Researcher: The target is ribosomal silencing factor RsfS: MTATQHARDILQIAAAAADARSGTDIVALDVSGPLPLTDAFLLVSGRVERTVIAIASEVEDRLNEAGIRTLRREGKSEGRWVLLDFGDLVVHVFHEEDRMYYGLERLWKDCPVLPVAVPEHAE

The starting nanobody, numbered sequentially rather than by an antibody scheme, is: QLQLVESGGGLVQAGGSLRLSCTASGSVYQMGWFRQGPGKEREFVASIYWEGGSTYYVDSVKGRFTISRDNAKNTLYLQMNSLKSEDTAVYYCAAYELYGPRMTFHWGKGTRVTVSS

The predicted pose of the binder on its target:
Amino acid sequence: MTATQHARDILQIAAAAADARSGTDIVALDVSGPLPLTDAFLLVSGRVERTVIAIASEVEDRLNEAGIRTLRREGKSEGRWVLLDFGDLVVHVFHEEDRMYYGLERLWKDCPVLPVAVPEHAE
Amino acid sequence: QLQLVESGGGLVQAGGSLRLSCTASGSVYQMGWFRQGPGKEREFVASIYWEGGSTYYVDSVKGRFTISRDNAKNTLYLQMNSLKSEDTAVYYCAAYELYGPRMTFHWGKGTRVTVSS
């Protein structure tokens, strides 16, 4: 399976929102092959806990304004990892120190990387 | 490892009803039903988020099938009404398990539904 155009469109909105709030290491993965109910992951790092929370809030706000509802949320209160599930897209926002520990990119290494258009340095 | 135990498949005449069940051995994030008809690829039927209970259906079953869950029994259901011959398939229970940021997907063994015309 491959990620739908709908998933790619909402992914671009989410990536732009993350970038606008100082998100780094922004990577999108087509997970529609191994995950039958999900098309894409967006992985984002924040430098400190409050940045992780701000990234997650901005992503949620921008997608909700575009009519994309948050279906489930996990982890937000401590700012180390936040999951936002929008159905076709799941966004993971990590504190940068924890990004390597969880190793999601290595776990999904056989999944294609999806292009997202963000500036190289969104500061 | 999360185990999924399905039941409720069988032979039914067109227009009839069946209820499928799937019991999960541990915590689940989202569950659903997929089906694979003769000579076809496995396709999505319905899903439900375990918390919140939001449901989704493929268009061909809307109004005829109802997905539900019983949190106390950790059991997923699919009520199938007004069955048609094109609903003939092996039906698979499926679940997402969430361990921190790690999401893993599990299939059941499947239960056969045959709709005779």
């Amino acid at each position: 399976m491959t990620a739908t155009q709908h998933a790619r469109d909402i992914l671009q909105i989410a990536a732009a929102a993350a970038d606008a709030r100082s998100g780094t290491d922004i990577v999108a993965l087509d997970v529609s092959g191994p995950l039958p109910l999900t098309d894409a992951f967006l992985l984002v790092s924040g430098r400190v806990e409050r940045t992780v929370i701000a990234i997650a809030s901005e992503v949620e706000d921008r997608l909700n304004e575009a009519g994309i509802r948050t279906l489930r949320r996990e982890g937000k209160s401590e700012g180390r990892w936040v999951l936002l599930d929008f159905g076709d897209l799941v966004v993971h926002v990590f504190h940068e120190e924890d990004r390597m520990y969880y190793g999601l990119e290595r776990l999904w290494k056989d999944c294609p990387v999806l292009p997202v258009a963000v500036p190289e340095h969104a500061e | 490892q999360l185990q999924l135990v399905e039941s409720g498949g069988g032979l039914v005449q067109a227009g009839g009803s069946l209820r499928l069940s799937c019991t999960a051995s541990g915590s689940v994030y989202q569950m659903g039903w997929f089906r694979q008809g003769p000579g076809k690829e496995r396709e999505f039927v319905a899903s439900i988020y375990w918390e919140g209970g939001s449901t989704y259906y493929v268009d061909s079953v809307k109004g005829r099938f109802t997905i539900s869950r019983d949190n106390a029994k950790n059991t997923l259901y699919l009520q199938m009404n007004s069955l048609k011959s094109e609903d003939t398939a092996v039906y698979y229970c499926a679940a997402y398990e969430l361990y921190g940021p790690r999401m893993t997907f599990h299939w059941g063994k499947g239960t056969r539904v045959t709709v005779s015309s």

Modeller: All structures and effects on binding here are predictions, not measurements, and may be mistaken.

Researcher: What does Tyr29Phe + Leu98Met do to the binder?

Modeller: Tyr29 lies against target Arg72 and Asp85 and hydrogen-bonds to both, while Leu98 touches target Glu74 and Leu83. The mutant ranks far worse than the start, with no reliable pose. Phenylalanine lacks the hydroxyl that bonds to Asp85, a plausible cause, though the methionine may contribute.

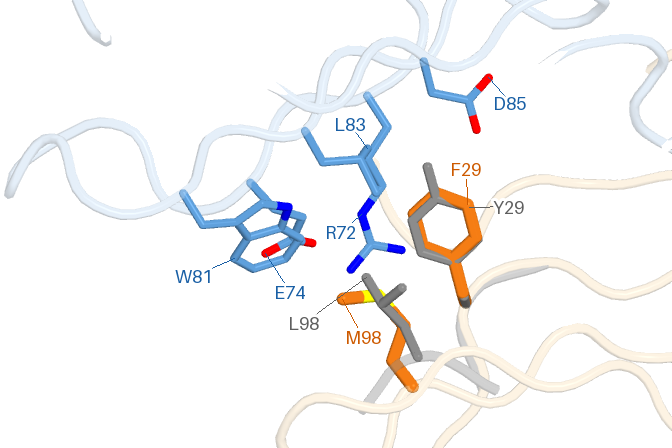
Tyr29Phe + Leu98Met is overlaid on the earlier pose, with old side chains gray, new ones orange, and target residues, including Arg72, Leu83 and Asp85, blue. Only one of the repeated predictions is pictured each time, with dashes for its possible hydrogen bonds; the text counts only contacts that most of the models share.

Researcher: And Ser47Asn + Tyr49Asn?

Modeller: Ser47 touches target Leu37. Tyr49 rests on target Leu71, Arg72 and Asp85, hydrogen-bonding to the aspartate. The pair is predicted to diminish binding sharply, and no dependable complex emerges. Asparagine may be too short to replace the tyrosine, or too large for the serine's space.

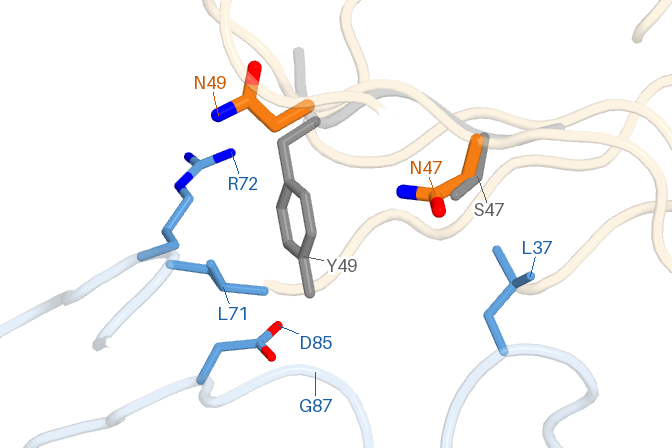
Ser47Asn + Tyr49Asn is overlaid on the earlier pose near target Leu37, Leu71, Arg72 and Asp85.

Researcher: What about Glu51Ser?

Modeller: Glu51 forms a salt bridge with target Arg72, though it also sits near the like-charged target Glu74. Serine ranks far worse and leaves the pose uncertain. Losing the bridge probably costs more than easing the repulsion returns.

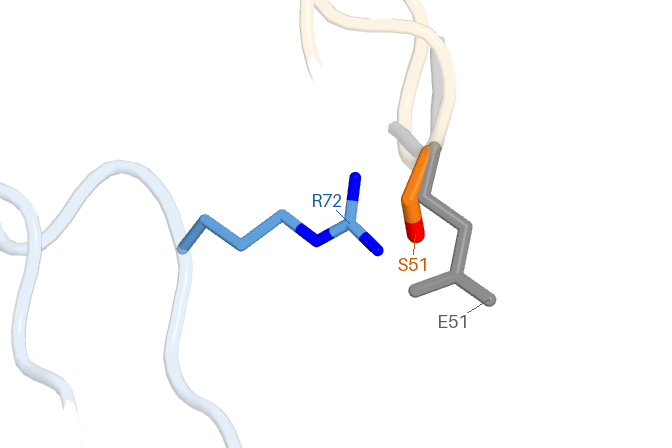
Glu51Ser is shown on the earlier pose beside target Arg72.

Researcher: How does Tyr96Gly fare?

Modeller: Tyr96 lies along the target loop at Leu35, Leu37 and Thr38, hydrogen-bonding to the latter two. Glycine is predicted to diminish binding greatly, with no trustworthy placement. Removing the whole side chain likely leaves a gap against this largely hydrophobic loop.

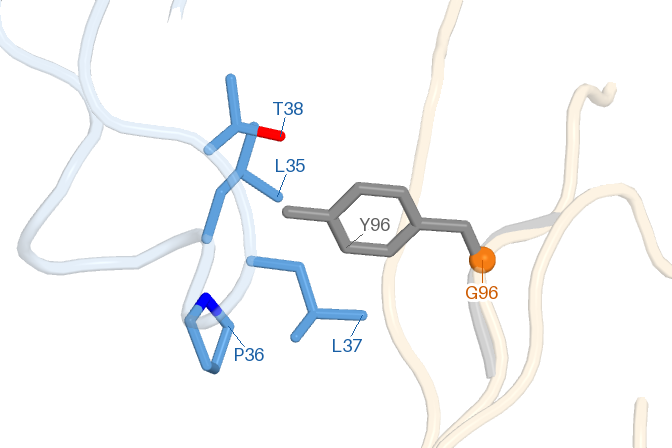
Tyr96Gly is superimposed on the earlier pose beside target Leu35 through Thr38.

Researcher: And Ser47Leu?

Modeller: Ser47 sits against target Leu37. Leucine ranks far worse, and its contacts cannot be assigned. Although a leucine pair sounds chemically compatible, there may be room here for only a small residue, which would also fit the asparagine mutant.

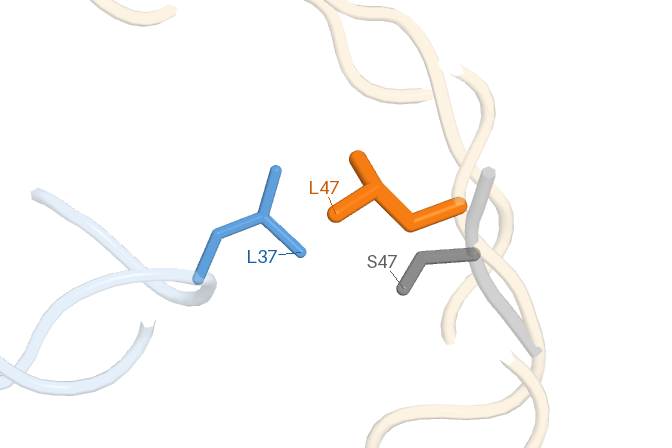
Ser47Leu appears next to target Leu37.

Researcher: What happens with Gly100Leu?

Modeller: Gly100 only grazes target Trp81. The mutation is predicted to diminish binding severely, without a settled pose. So faint a contact explains little. The binder's loop may need glycine's backbone freedom, or lack space for a side chain.

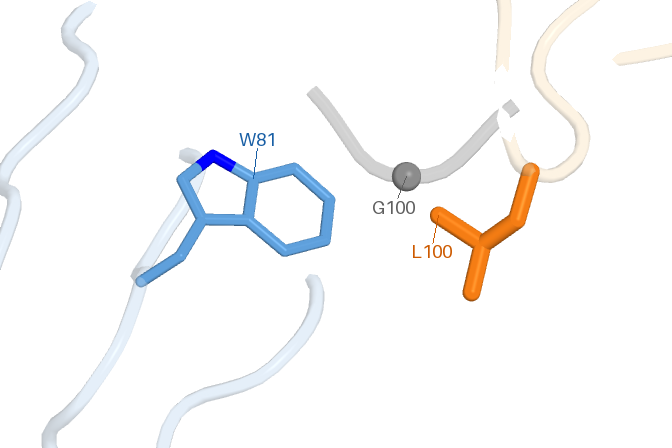
Gly100Leu is placed on the earlier pose by target Trp81.

Researcher: How about Tyr56Phe + Phe105Asp?

Modeller: Tyr56 touches target Leu71, and Phe105 covers target Pro36 and Leu37. This mutant ranks far worse and has no reliable arrangement. Burying a charge against a nonpolar loop could be costly, but the lost tyrosine hydroxyl cannot be excluded.

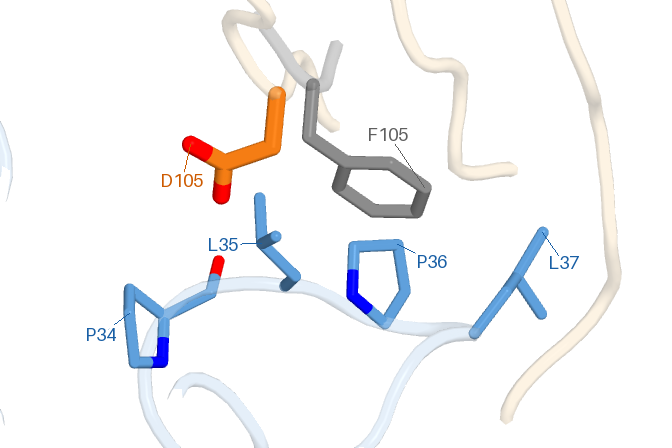
Phe105Asp is shown with target Pro34 through Leu37.

Researcher: And Tyr96Pro + Gly100Gln?

Modeller: Tyr96 holds the target loop around Leu37, while Gly100 brushes target Trp81. Together the mutations are predicted to diminish binding heavily, so the start remains the running best. The pose is unresolved. Proline restricts the backbone and glutamine is less permissive than glycine, so either might reshape the binder's loop.

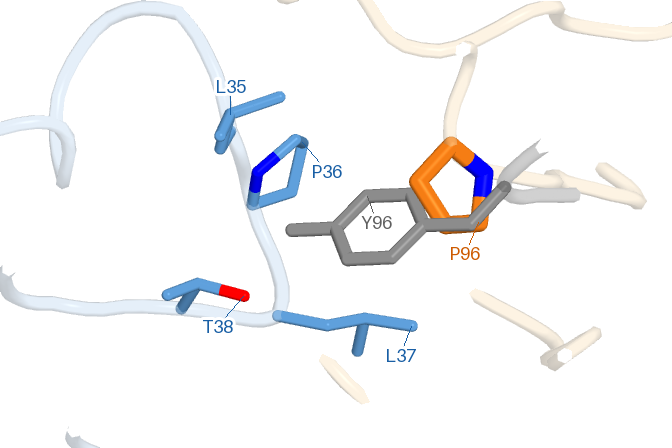
Tyr96Pro is overlaid on the earlier pose near target Leu35 through Thr38.

Researcher: What about Tyr96Leu + Phe105Ser?

Modeller: Both aromatics meet the same target loop, Tyr96 at Leu35, Leu37 and Thr38, and Phe105 at Pro36 and Leu37. The pair is predicted to boost binding greatly and becomes the running best.

Leu96 gives up the tyrosine's hydrogen bonds but nestles against target Leu35, Pro36 and Leu37. Ser105 touches target Leu35 and Pro36 and hydrogen-bonds to the backbone of target Pro34. Binder Met103 also gains contacts with target Leu35 and Phe41. Smaller side chains may let the surfaces settle together, though neither mutation can take the credit alone.

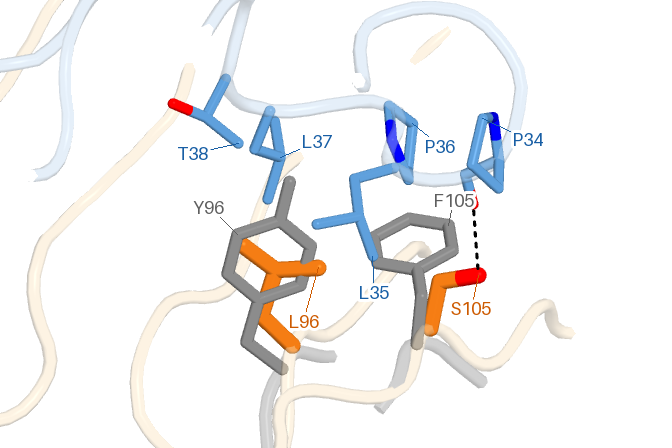
Tyr96Leu + Phe105Ser is shown along target Pro34 through Thr38.

Researcher: With those carried forward, what does Tyr29Phe + Tyr49Phe do?

Modeller: Both tyrosines lean on target Arg72 and hydrogen-bond to target Asp85. The mutant ranks far worse, with no convincing pose. Only the hydroxyls are removed, which suggests that the aspartate needs at least one of these donors.

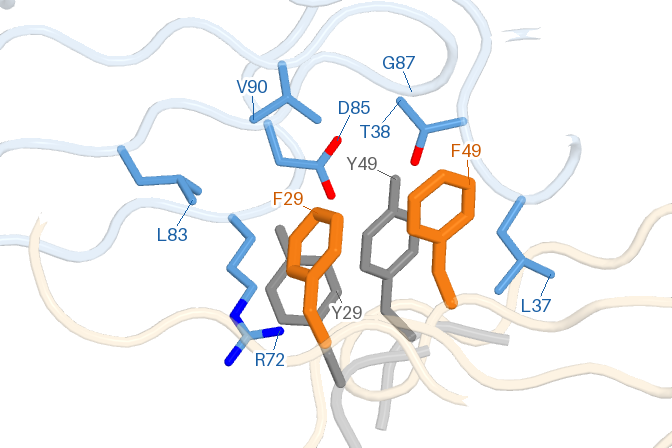
Tyr29Phe + Tyr49Phe appears with target residues including Arg72, Leu83 and Asp85.

Researcher: And Glu51Asp?

Modeller: Glu51 still pairs with target Arg72. Aspartate is predicted to diminish binding steeply, leaving the geometry in doubt. It keeps the charge but is one carbon shorter. Taken with the serine result, this suggests that the salt bridge needs both charge and reach.

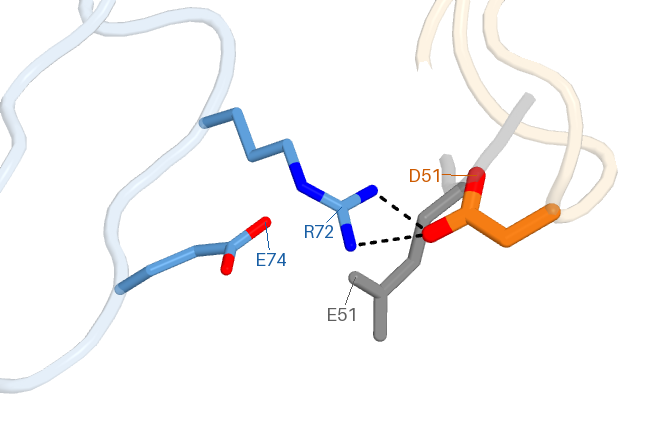
Glu51Asp is shown near target Arg72 and Glu74.

Researcher: How does Tyr29Trp compare?

Modeller: Tyr29 has a backbone hydrogen bond with target Arg72 and a side-chain one with target Asp85. Tryptophan ranks about the same, so the running best keeps tyrosine. Trp29 preserves both bonds and adds contact with target Glu74 and Leu83. Its ring NH can apparently stand in for the hydroxyl, while the extra surface brings no clear gain.

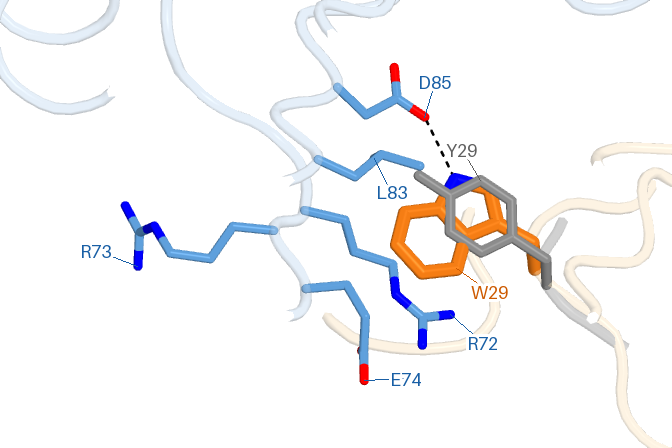
Tyr29Trp sits among target Arg72, Glu74, Leu83 and Asp85.

Researcher: What about Ser105Asp?

Modeller: Ser105 bonds to the backbone of target Pro34 and touches target Leu35 and Pro36. Aspartate ranks far worse, and the binder cannot be placed reliably. A carboxylate cannot donate a hydrogen bond and is costly to bury, which may also bear on the earlier mutant containing Phe105Asp.

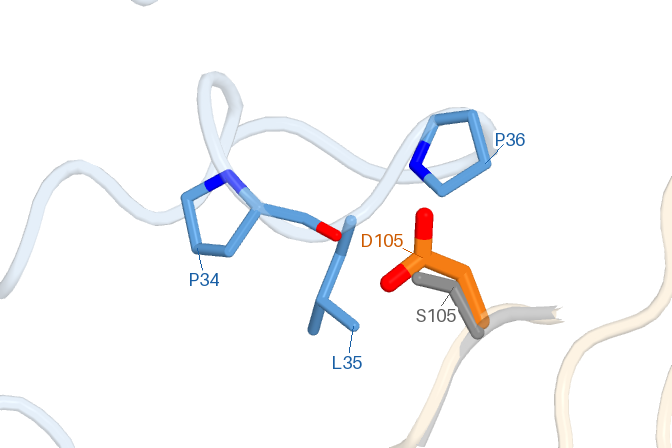
Ser105Asp is set on the earlier pose beside target Pro34, Leu35 and Pro36.

Researcher: And Arg102Ile?

Modeller: In the running best, binder Arg102 only skims target Tyr101, Tyr102, Leu104 and Leu107. Isoleucine is predicted to boost binding and joins the running best. It rests against Leu107 in a target helix. A compact hydrophobic side chain probably suits this patch better than a long, charged one.

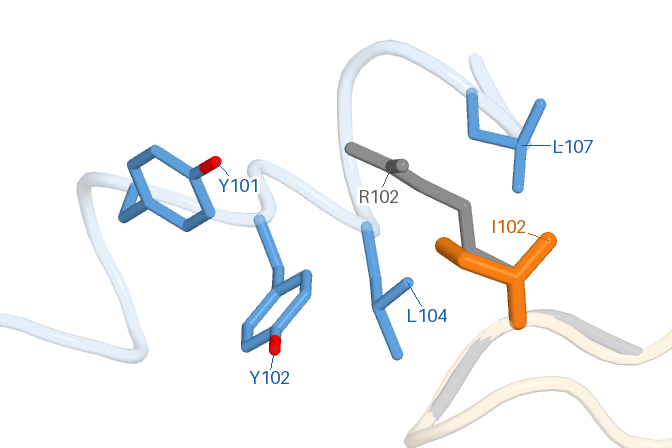
Binder Arg102Ile is shown with target Tyr101, Tyr102, Leu104 and Leu107.

Researcher: What does Tyr29Glu + Tyr49Ile do from there?

Modeller: These tyrosines contact target Arg72 and donate hydrogen bonds to target Asp85. The mutant ranks far worse and yields no credible complex. Both donors disappear, and the glutamate would bring negative charge near the aspartate, so lost bonds and repulsion may combine.

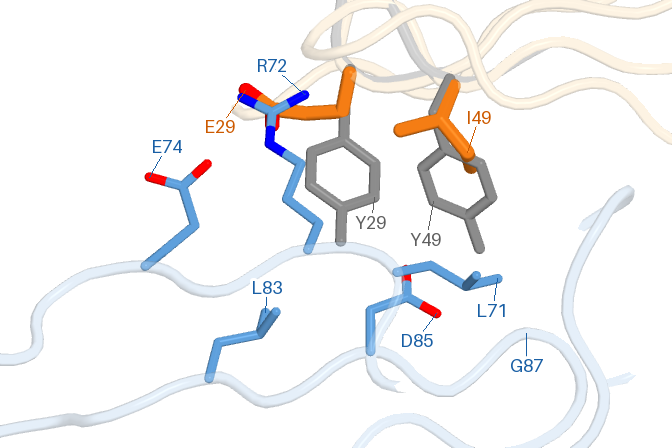
Tyr29Glu + Tyr49Ile is overlaid on the earlier pose near target Leu71, Arg72 and Asp85.

Researcher: How about Pro101Tyr + Ile102Leu?

Modeller: Binder Pro101 fits against target Trp81, Phe94 and Tyr102, and binder Ile102 meets target Leu107. The changes are predicted to diminish binding strongly, with no firm pose. Tyrosine may crowd the aromatic cluster or remove useful loop rigidity, though the leucine's effect is not separated.

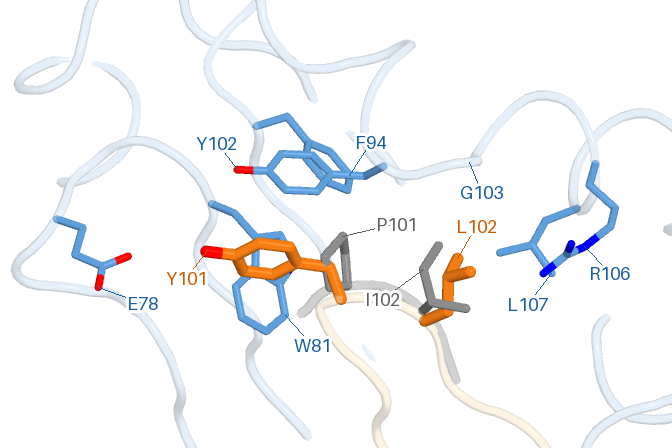
Pro101Tyr + Ile102Leu appears with target Trp81, Phe94, Tyr102 and Leu107.

Researcher: And Tyr49Arg + Glu51Ser?

Modeller: Tyr49 touches target Leu71, Arg72 and Asp85, and Glu51 bridges to that same arginine. This mutant ranks far worse, its placement uncertain. Glu51Ser alone is already unfavorable in the starting design, so this says little about arginine at 49.

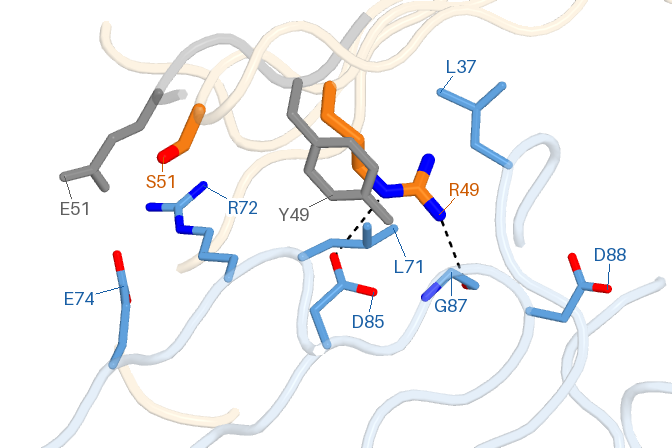
Tyr49Arg + Glu51Ser is shown near target Leu71, Arg72, Glu74 and Asp85.

Researcher: What happens with Tyr29Lys + Leu98Val?

Modeller: Tyr29 bonds to target Arg72 and Asp85, while Leu98 covers target Glu74 and Leu83. The pair is predicted to diminish binding greatly. Lys29 still touches Arg72 and gains a salt bridge with Glu74, but both hydrogen bonds vanish, and Val98 only grazes Arg72. Binder Glu51 also loses its bridge, and binder Phe44 parts from target Leu37. One new charge pair seemingly cannot repay those losses.

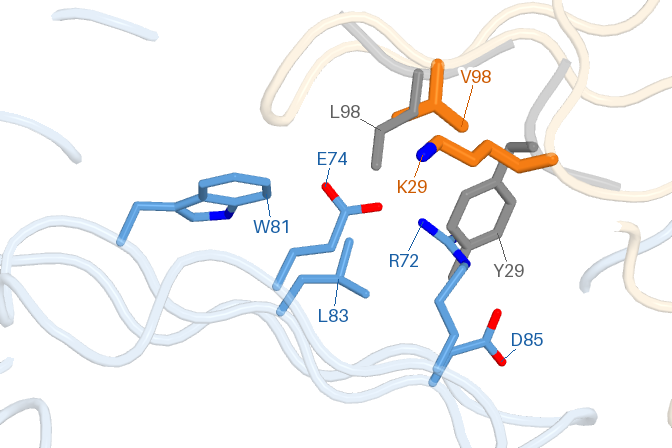
Tyr29Lys + Leu98Val appears beside target Arg72, Glu74, Leu83 and Asp85.

Researcher: And Leu96Phe + Gly100Ala?

Modeller: Leu96 lies against target Leu35, Pro36 and Leu37, and Gly100 scarcely reaches target Trp81. The mutant ranks far worse, without a dependable pose. The ring may crowd the target loop, or even a methyl group may be too much at 100.

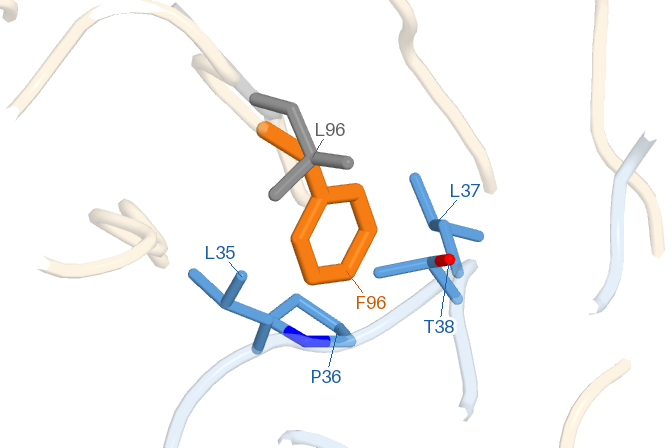
Leu96Phe is superimposed on the earlier pose by target Leu35 through Thr38.

Researcher: Which design ranks best overall?

Modeller: The one carrying Tyr96Leu + Arg102Ile + Phe105Ser, which ranks far better than the start and has a confidently predicted interface: QLQLVESGGGLVQAGGSLRLSCTASGSVYQMGWFRQGPGKEREFVASIYWEGGSTYYVDSVKGRFTISRDNAKNTLYLQMNSLKSEDTAVYYCAALELYGPIMTSHWGKGTRVTVSS

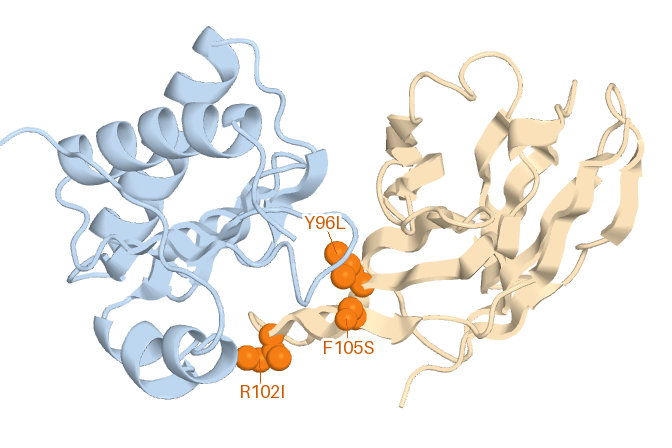
The whole final complex shows the target in pale blue and the binder in pale orange, with side chains that differ from the start as orange spheres.

Researcher: What does this target want from a binder?

Modeller: At the target's strand residues Arg72 and Asp85, the predictions favor aromatic hydrogen-bond donors: tyrosine or tryptophan at binder position 29 and tyrosine at 49, with glutamate at 51 for the salt bridge. Binder Tyr56 and Leu98 cover target Leu71 and Leu83 nearby.

Against the target loop from Pro34 to Leu37, they favor binder Leu96 and Ser105 together, supported by binder Phe34, Phe44, Met103 and Trp107. Toward the target's aromatic cluster and helical Leu107, they favor compact nonpolar residues, proline at binder position 101 and isoleucine at 102.

In the binder, the predictions argue against removing the donors at 29 and 49, shortening Glu51, stripping the side chain from 96, placing aspartate at 105, or adding bulk at Ser47 or Gly100.